The target is uS11, a protein of the small ribosomal subunit, from Rubrobacter xylanophilus. The site is a largely helical surface that mixes charged and polar side chains with methionines and a tyrosine. The binder is an antibody Fv, with its heavy chain (HC) and light chain (LC) each numbered sequentially.

Target sequence: MGRQRQQRSRGSRSRRRVRKNISTAVVHIKSSFNNTIISVTDQEGNVIAWESAGSMGFKGSRKSTPYAAQMTAESAANKAMEHGVKRVDIQVKGHGSGRDMAARTFQAMGIEVLSIKDVTGQPHNGCRPPKRRRG

Starting design: VH: EVQLLESGPGLVKPSQTLSLTCTVSGGSISNFYYQWSWIRQHPGKGLEWIGYIYVNGVTHYNPSLKSRVAMSVDTSKNQFSLTLSSVTAADTAVYYCARRSSGIIALDIWGQGTLVTVSS VL: DIQMTQSPSSLSASVGDRVTIACRASQSVYGFLNWYQQKPGKAPKLLIYAADDLHSGVPSRFSGSGSGTDFTLTISSVRPEDFATYFCQQGDVTTSTFGQGTKVDIK

Predicted starting complex, target first:
């Protein structure tokens, strides 16, 4: 069941960010041997936050999966909470070792994890997050 | 540029509550990428992590202190605070506040520390 | 509950010596290990994060290595300002623990 992501303007420009006030969201974790990508969407599949181990800007052996997963999850969760997220369902895709660490990190930051489902092998072709630049 | 400064009484009597405040200057306490920490150091000994708090109020405490510790954030004053109840002489220490950075998962900015003595 | 054990507890070195300090975790911390320097009467300062990355402004004579449970801080050629106590720290998402410290004294 394909769902198209809606590209949305950030309100009437220039002002404070428009808070989407999304209390229940879906977390999508794509985990591979040396990369973890986490996106947070509303119930309709629109991306409200994302992060990846690569976009966090760390180098060398720090990309080991559980460490990278914690880093990526903290960043994605912080962004999601800015939009009011309090509860999530988690969908995990792939075979990397960071999936449990990512879920634990969301919980440790005070976000209620309602469910965790392994969706490996199901089509998921959401938006590709832009590469983040370190400031 | 960002600086942290501990404040509070230097002398506390046994069985009372120790209360400390850390004031953040040169930056906002509301930054989502930072968490606000307390660490203490007993005389002549090593560092003991007390806990940290997220700006949304979520806390994580050292299990050995959890029953006596509470932390809070006051964004309007750009401060975060520690209370430690039912103190004894064993709680005598230098207390530090520190900033935890999610980007490096480390304590990158420390206050100067304040000595708290628990004595009759 | 992760315990961090440093060795040695203290050591003496002459200026110019290579100094090595070990830190062992009771279970894997996956390379997330930090090192701090503390001089008497002062707050600790971050030296190294993520096991081997130097914090901004830290001299290149400091280096870190290790992964999993076994980590090392090395000072390639000790200078007078390096005589201090060094602490390792692990940063779990819910808890954090410090090693007991290693005091480096001048010989």
């Amino acid at each position: 069941m394909g769902r198209q992501r809606q590209q949305r303007s950030r309100g009437s420009r220039s002002r404070r960010r428009v808070r989407k006030n999304i209390s229940t969201a879906v977390v999508h974790i794509k985990s591979s041997f040396n990369n973890t990508i986490i996106s947070v969407t509303d119930q309709e599949g629109n991306v409200i936050a994302w992060e990846s181990a690569g976009s966090m800007g760390f180098k060398g052996s720090r990309k080991s999966t559980p460490y990278a997963a914690q880093m990526t999850a903290e960043s994605a969760a912080n962004k999601a909470m800015e939009h009011g997220v309090k509860r999530v369902d988690i969908q995990v895709k792939g075979h990397g070792s960071g999936r449990d660490m990512a879920a634990r990190t969301f919980q440790a930051m005070g976000i209620e994890v309602l469910s965790i489902k392994d969706v490996t092998g199901q089509p998921h072709n959401g938006c590709r997050p832009p590469k983040r630049r370190r400031g | 540029e960002v600086q942290l400064l501990e404040s509070g009484p230097g002398l506390v009597k046994p069985s009372q509550t120790l209360s400390l405040t850390c004031t953040v200057s040169g930056g906002s306490i509301s930054n989502f990428y930072y968490q606000w920490s307390w660490i203490r150091q007993h005389p002549g000994k090593g560092l003991e992590w007390i806990g940290y708090i997220y700006v949304n109020g979520v806390t994580h405490y050292n299990p050995s202190l959890k029953s006596r510790v509470a932390m809070s954030v006051d964004t309007s004053k750009n401060q975060f605070s520690l209370t430690l109840s039912s103190v004894t002489a064993a709680d005598t220490a230098v207390y530090y506040c520190a900033r935890r950075s999610s980007g490096i998962i480390a304590l990158d900015i420390w206050g100067q520390g304040t000595l708290v003595t628990v004595s009759s | 509950d992760i315990q961090m054990t440093q060795s040695p507890s203290s050591l003496s070195a002459s200026v110019g010596d290579r100094v090595t300090i070990a830190c062992r975790a009771s279970q894997s911390v996956y390379g997330f290990l930090n090192w701090y320097q503390q001089k008497p009467g002062k707050a600790p300062k971050l030296l190294i994060y993520a096991a081997d990355d130097l914090h901004s402004g830290v001299p290149s004579r400091f280096s870190g290595s290790g992964s999993g449970t076994d980590f090392t801080l090395t000072i390639s050629s000790v200078r007078p300002e390096d005589f201090a106590t060094y602490f390792c720290q692990q940063g779990d998402v819910t808890t954090s623990t410090f090693g007991q410290g290693t005091k480096v004294d001048i010989k």

All structures and binding effects described here come from computation, not from experiment. Each variant is compared with the baseline, the best design up to that point.

## HC Y33D

HC Tyr33, in CDR-H1, only grazes the target's Ser75, Asn78 and Lys79. What happens when a small acid replaces this ring?

Result: The mutation is predicted to boost binding, and it enters the baseline. The antibody settles into a different position, with Asp33 near the target's Glu82. Like charges should repel, so this contact does not explain the gain, which may instead come from the repositioning.

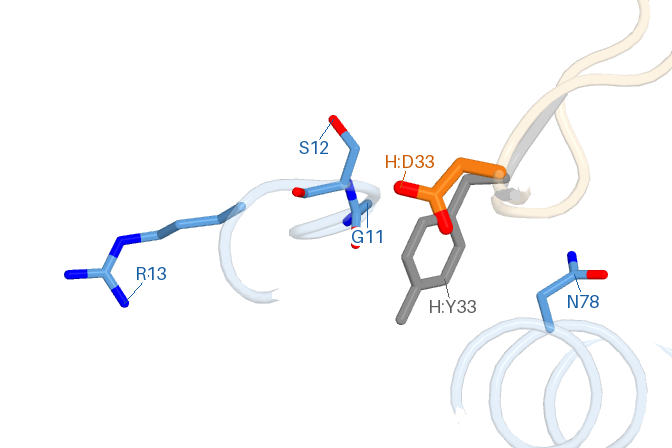
HC Y33D near target Gly11, Ser12, Arg13 and Asn78, with the old binder laid onto the new pose, the old side chain in gray, the new one in orange and target residues in blue. Throughout, dashed lines are the polar contacts of just the one model drawn; a bond that most other predictions lack is treated as absent in the text.

## LC D92L

LC Asp92, in CDR-L3, forms a salt bridge with the target's Arg104. How does leucine fare in its place?

Result: Predicted binding diminishes sharply, and Asp92 stays. The variant yields no reliable model of the complex, so its contacts cannot be read. Leucine has a similar branched shape but no charge, and it probably suits these polar surroundings poorly.

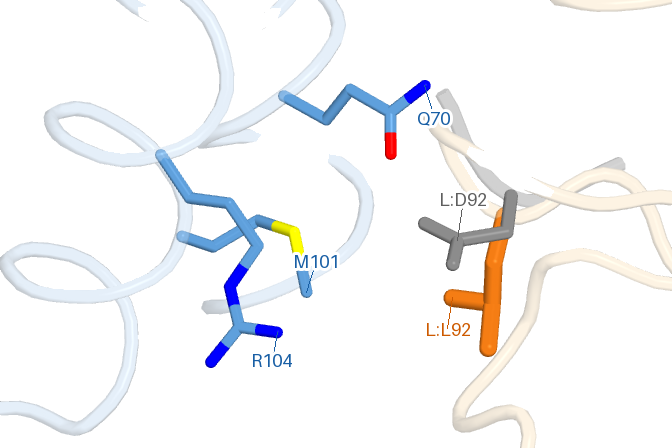
LC D92L with target Gln70, Met101 and Arg104.

## LC D53Q

LC Asp53, in CDR-L2, brushes Arg3, Gln4 and Arg5 near the target's N-terminus. Does a neutral amide make a difference?

Result: Binding is predicted to stay about the same, and the baseline is unchanged. The binder moves on the target, and Gln53 finds no lasting partner. The aspartate's light contacts apparently contribute little here.

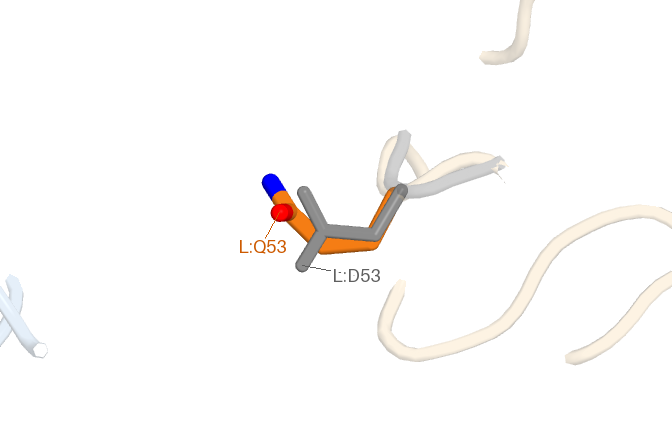
LC D53Q, with the old binder laid onto the new pose and no target residue close enough to be drawn.

## HC Y54F

HC Tyr54, in CDR-H2, rests against the target's Met109 and hydrogen-bonds to Glu74. What does removing its hydroxyl do?

Result: A boost in binding is predicted, and Phe54 is carried forward. The ring keeps its contact with Met109 but gives up the hydrogen bond. Elsewhere, LC Asp52 loses a salt bridge to the target's Arg62.

These losses do not account for an improvement. One possibility is that a wholly nonpolar ring suits the methionine better, since a partly buried hydroxyl must repay the cost of shedding its water.

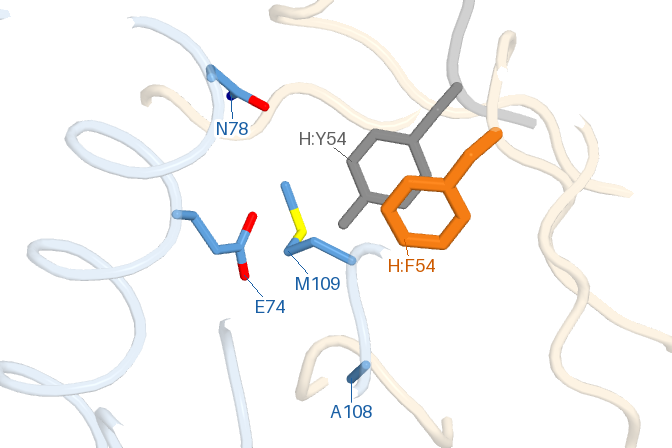
HC Y54F with target Glu74, Asn78, Ala108 and Met109.

## LC D92Q

In the current baseline, LC Asp92 makes only slight contact with the target's Gln70. Can glutamine, polar but uncharged, stand in for it?

Result: This variant is predicted to diminish binding and is set aside. Gln92 just reaches the target's Gln70 and Met101. Both leucine and glutamine remove the negative charge, which suggests that the acid matters, perhaps through attraction to a basic target or by shaping CDR-L3. The salt bridge to Arg104 cannot be the whole reason, since this baseline lacks it.

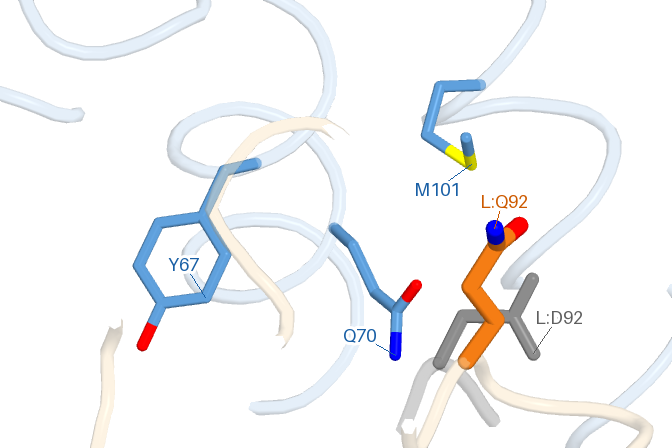
LC D92Q with target Tyr67, Gln70 and Met101.

## LC H55Q

LC His55, in CDR-L2, has no consistent contact with the target. What follows from changing it to glutamine?

Result: Predicted binding is essentially unchanged, so His55 remains. Gln55 does not engage the target either, as might be expected of a swap between polar residues outside the contact surface.

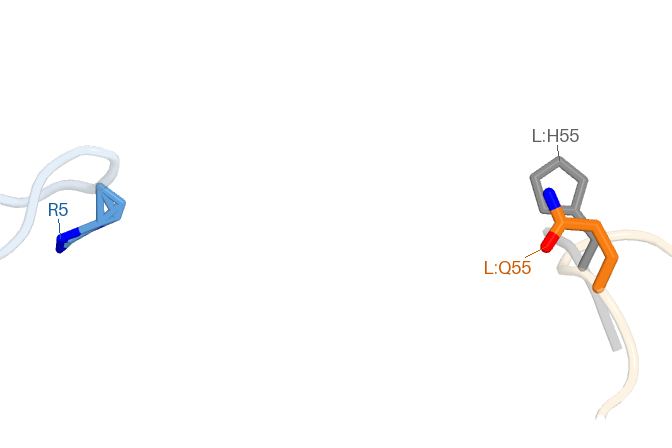
LC H55Q with target Arg5.

## LC Y49E + V93W

LC Tyr49, in the framework, skims the target's Arg5. LC Val93, in CDR-L3, lightly meets the target's Gln70, Glu74, Ala108 and Met109. How does the design respond to an acid at the first position and tryptophan at the second?

Result: Together they are predicted to diminish binding greatly, and neither is kept. No dependable bound arrangement emerges. Tryptophan may be too large for the space around valine, or glutamate may disturb the framework that supports the loops. The pair does not reveal which is responsible.

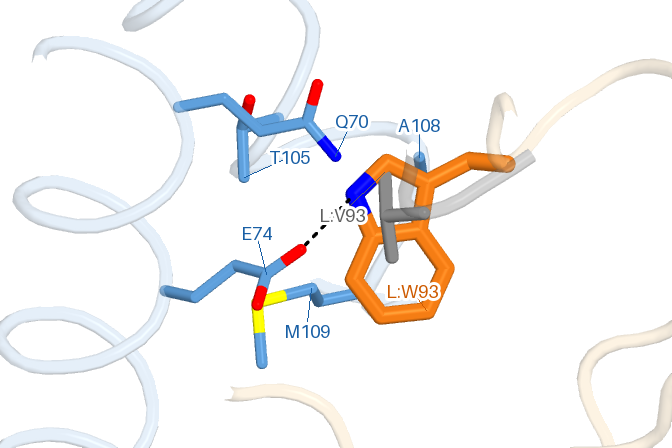
LC V93W with target Gln70, Glu74, Thr105, Ala108 and Met109.

## HC F32Q

HC Phe32, in CDR-H1, lies against the target's Asn78, Met81 and Glu82, and its backbone hydrogen-bonds to Asn78. With two of those neighbors polar, how does glutamine compare?

Result: The mutation is predicted to diminish binding, so Phe32 is retained. The backbone hydrogen bond survives, but the packing against all three residues disappears. LC Val93 gains a contact with the target's Thr105, apparently too little to compensate. Even polar side chains have carbon-rich stems, and a flat ring probably covers them better than a flexible amide does.

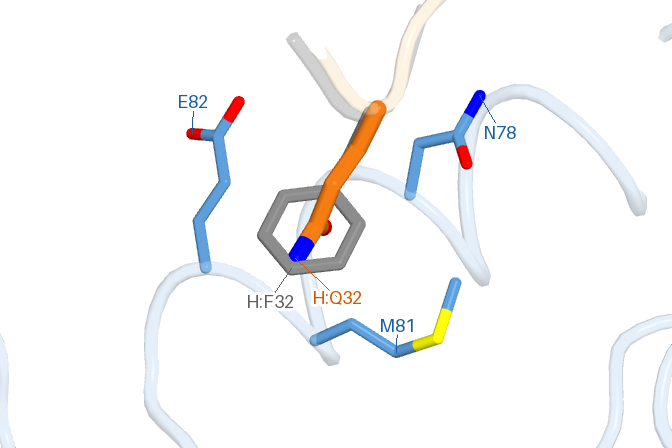
HC F32Q with target Asn78, Met81 and Glu82.

## HC F32V

Valine keeps the position nonpolar but is much smaller. Can it replace HC Phe32 against the target's Asn78, Met81 and Glu82?

Result: Here too, predicted binding diminishes, and the baseline holds. Val32 still nestles against Asn78, but the contacts with Met81 and Glu82 are gone, as is the backbone hydrogen bond. Both replacements lose Met81 and Glu82, so the ring's breadth and reach seem to matter more than hydrophobicity alone.

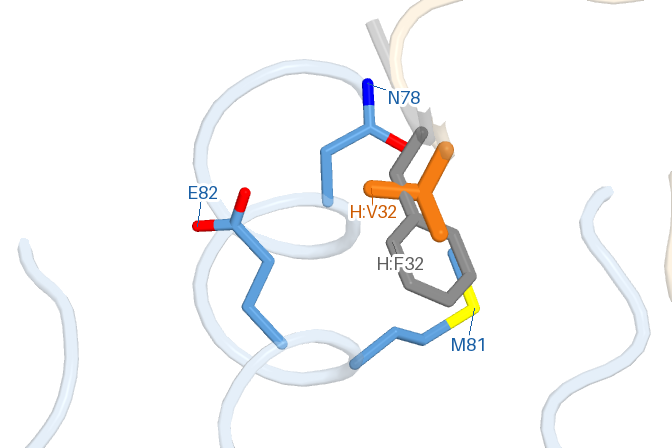
HC F32V with target Asn78, Met81 and Glu82.

## HC S102L

HC Ser102, in CDR-H3, sits snugly against the target's Glu74 and hydrogen-bonds to both it and Asn78. What is the effect of leucine here?

Result: The change is predicted to diminish binding severely and is dropped. The complex can no longer be modelled with confidence. Leucine's side chain cannot form hydrogen bonds, and it probably crowds a polar spot that fits a small hydroxyl.

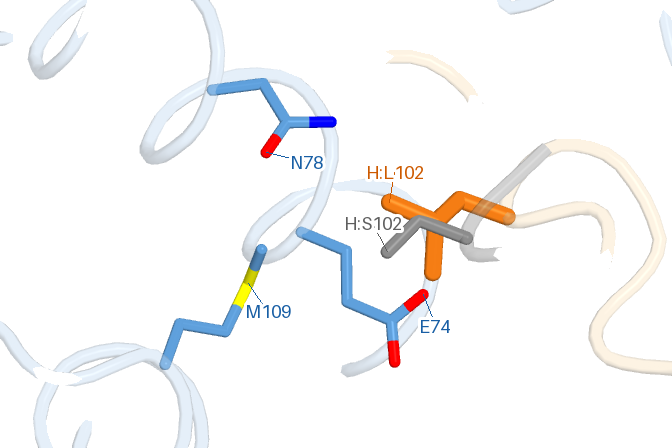
HC S102L with target Glu74, Asn78 and Met109.

## LC G31L + D53Q

LC Gly31, in CDR-L1, makes no regular contact with the target, while LC Asp53 now forms a salt bridge with the target's Arg3. What comes of placing leucine at the first position and glutamine at the second?

Result: The pair is predicted to boost binding, and both mutations join the baseline. Leu31 leans on the target's Tyr67, adding nonpolar contact where glycine has no side chain to offer. Gln53 gives up the bridge to Arg3 and grazes the target's Arg62, while LC Asp52 regains its salt bridge with Arg62.

D53Q alone makes little predicted difference, which points to Leu31 as the likelier contributor. That comparison uses an earlier baseline, however, and G31L is never tried alone, so the credit remains uncertain.

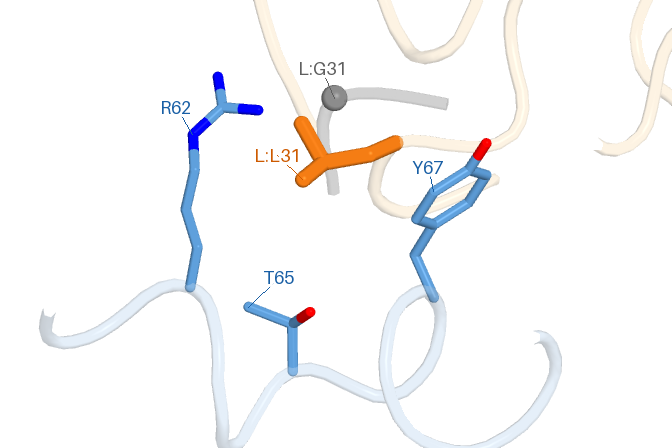
LC G31L with target Arg62, Thr65 and Tyr67.

## HC D33S + I104G

HC Asp33 sits near the like-charged Glu82 of the target. HC Ile104, in CDR-H3, hydrogen-bonds through its backbone to the target's Tyr67. How do serine and glycine perform at these respective positions?

Result: Binding is predicted to diminish steeply, and both mutations are discarded. Ser33 only brushes the target's Asn78, and Gly104 loses the hydrogen bond, keeping faint contact with Tyr67 and Met71. HC Ser102 also loses its hydrogen bond to Asn78, and HC Ile105 no longer packs against Tyr67.

Losses along CDR-H3 suggest that glycine loosens the loop, though a contribution from D33S cannot be excluded.

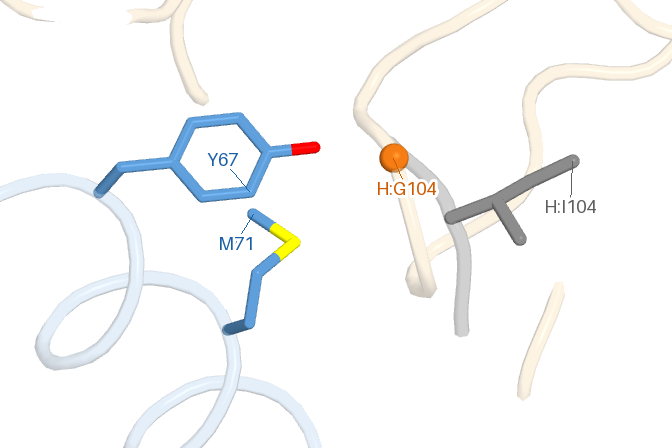
HC I104G with target Tyr67 and Met71.

## LC F32Y

LC Phe32, in CDR-L1, is tucked against the target's Pro66, Tyr67, Gln70 and Met101. What does adding a hydroxyl do?

Result: Predicted binding diminishes, and the baseline keeps Phe32. Tyr32 hydrogen-bonds to Gln70 and to the backbone of Pro66, while still packing against Tyr67, Gln70 and Met101. HC Val58 gains contact with the target's Met109, and LC Thr94 loses its contact with Ala108.

The contacts offer no clear explanation. Burying the hydroxyl may cost more than its bonds return, or accommodating it may nudge the interface out of its best fit.

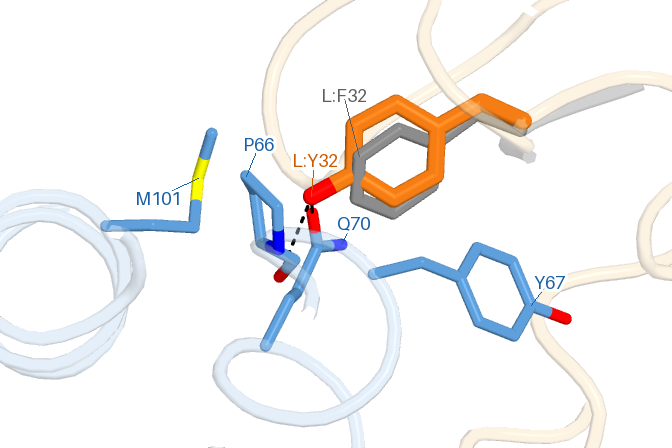
LC F32Y with target Pro66, Tyr67, Gln70 and Met101.

## HC S102K + LC F32L

HC Ser102 hydrogen-bonds to the target's Glu74 and Asn78, and LC Phe32 contacts its Pro66, Tyr67, Gln70 and Met101. What happens with lysine facing the glutamate and leucine replacing the ring?

Result: The combination is predicted to diminish binding heavily and is not adopted. No trustworthy binding pose is found. Lysine could in principle pair with Glu74, but like leucine at HC position 102, it may be too bulky. Losing the LC ring could also strip away packing, and the two effects cannot be separated.

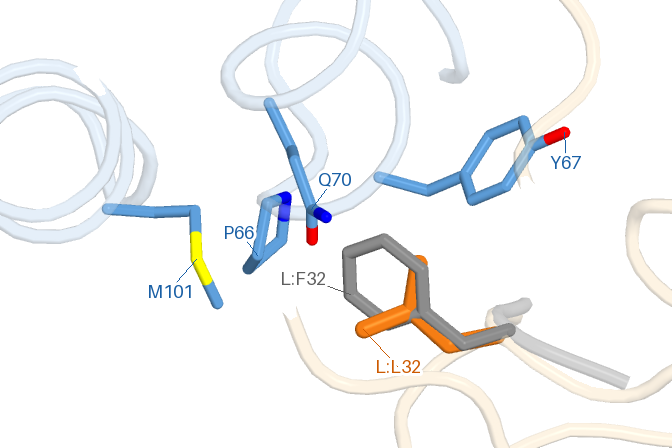
LC F32L with target Pro66, Tyr67, Gln70 and Met101.

## The resulting design

The best design overall carries HC Y33D + Y54F and LC G31L + D53Q. It is predicted to bind far better than the starting design, and its interface is modelled with confidence.

Final design: VH: EVQLLESGPGLVKPSQTLSLTCTVSGGSISNFDYQWSWIRQHPGKGLEWIGYIFVNGVTHYNPSLKSRVAMSVDTSKNQFSLTLSSVTAADTAVYYCARRSSGIIALDIWGQGTLVTVSS VL: DIQMTQSPSSLSASVGDRVTIACRASQSVYLFLNWYQQKPGKAPKLLIYAADQLHSGVPSRFSGSGSGTDFTLTISSVRPEDFATYFCQQGDVTTSTFGQGTKVDIK

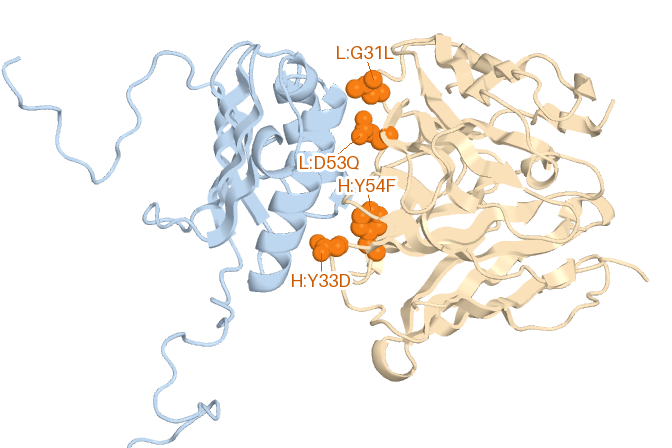
The whole final complex, with the target in pale blue, the binder in pale orange and the side chains that differ from the start as orange spheres.

## What the target wants

The predictions favor nonpolar cover around the target's Tyr67, supplied by LC Leu31, Phe32 and Ala50 together with HC Ile105. They also favor phenylalanine at HC position 54, against the target's Met109, and at HC position 32, across Asn78, Met81 and Glu82.

The polar contacts center on the target's Glu74, which forms a salt bridge with HC Arg100 and a hydrogen bond with the small HC Ser102. At the edges, LC Asp52 pairs with the target's Arg62, and HC Asn56 and His60 hydrogen-bond to the backbone of Met109 and Ala108, though these residues are not varied. Aspartate is preferred at LC position 92 and beats tyrosine at HC position 33, for reasons the contacts leave unclear.

The predictions argue against bulk at HC position 102, a smaller side chain at HC position 32, and a hydroxyl on the ring at HC position 54 or LC position 32, even when it makes hydrogen bonds. Glycine at HC position 104 and tryptophan at LC position 93 also look risky, although each is tried only alongside another mutation.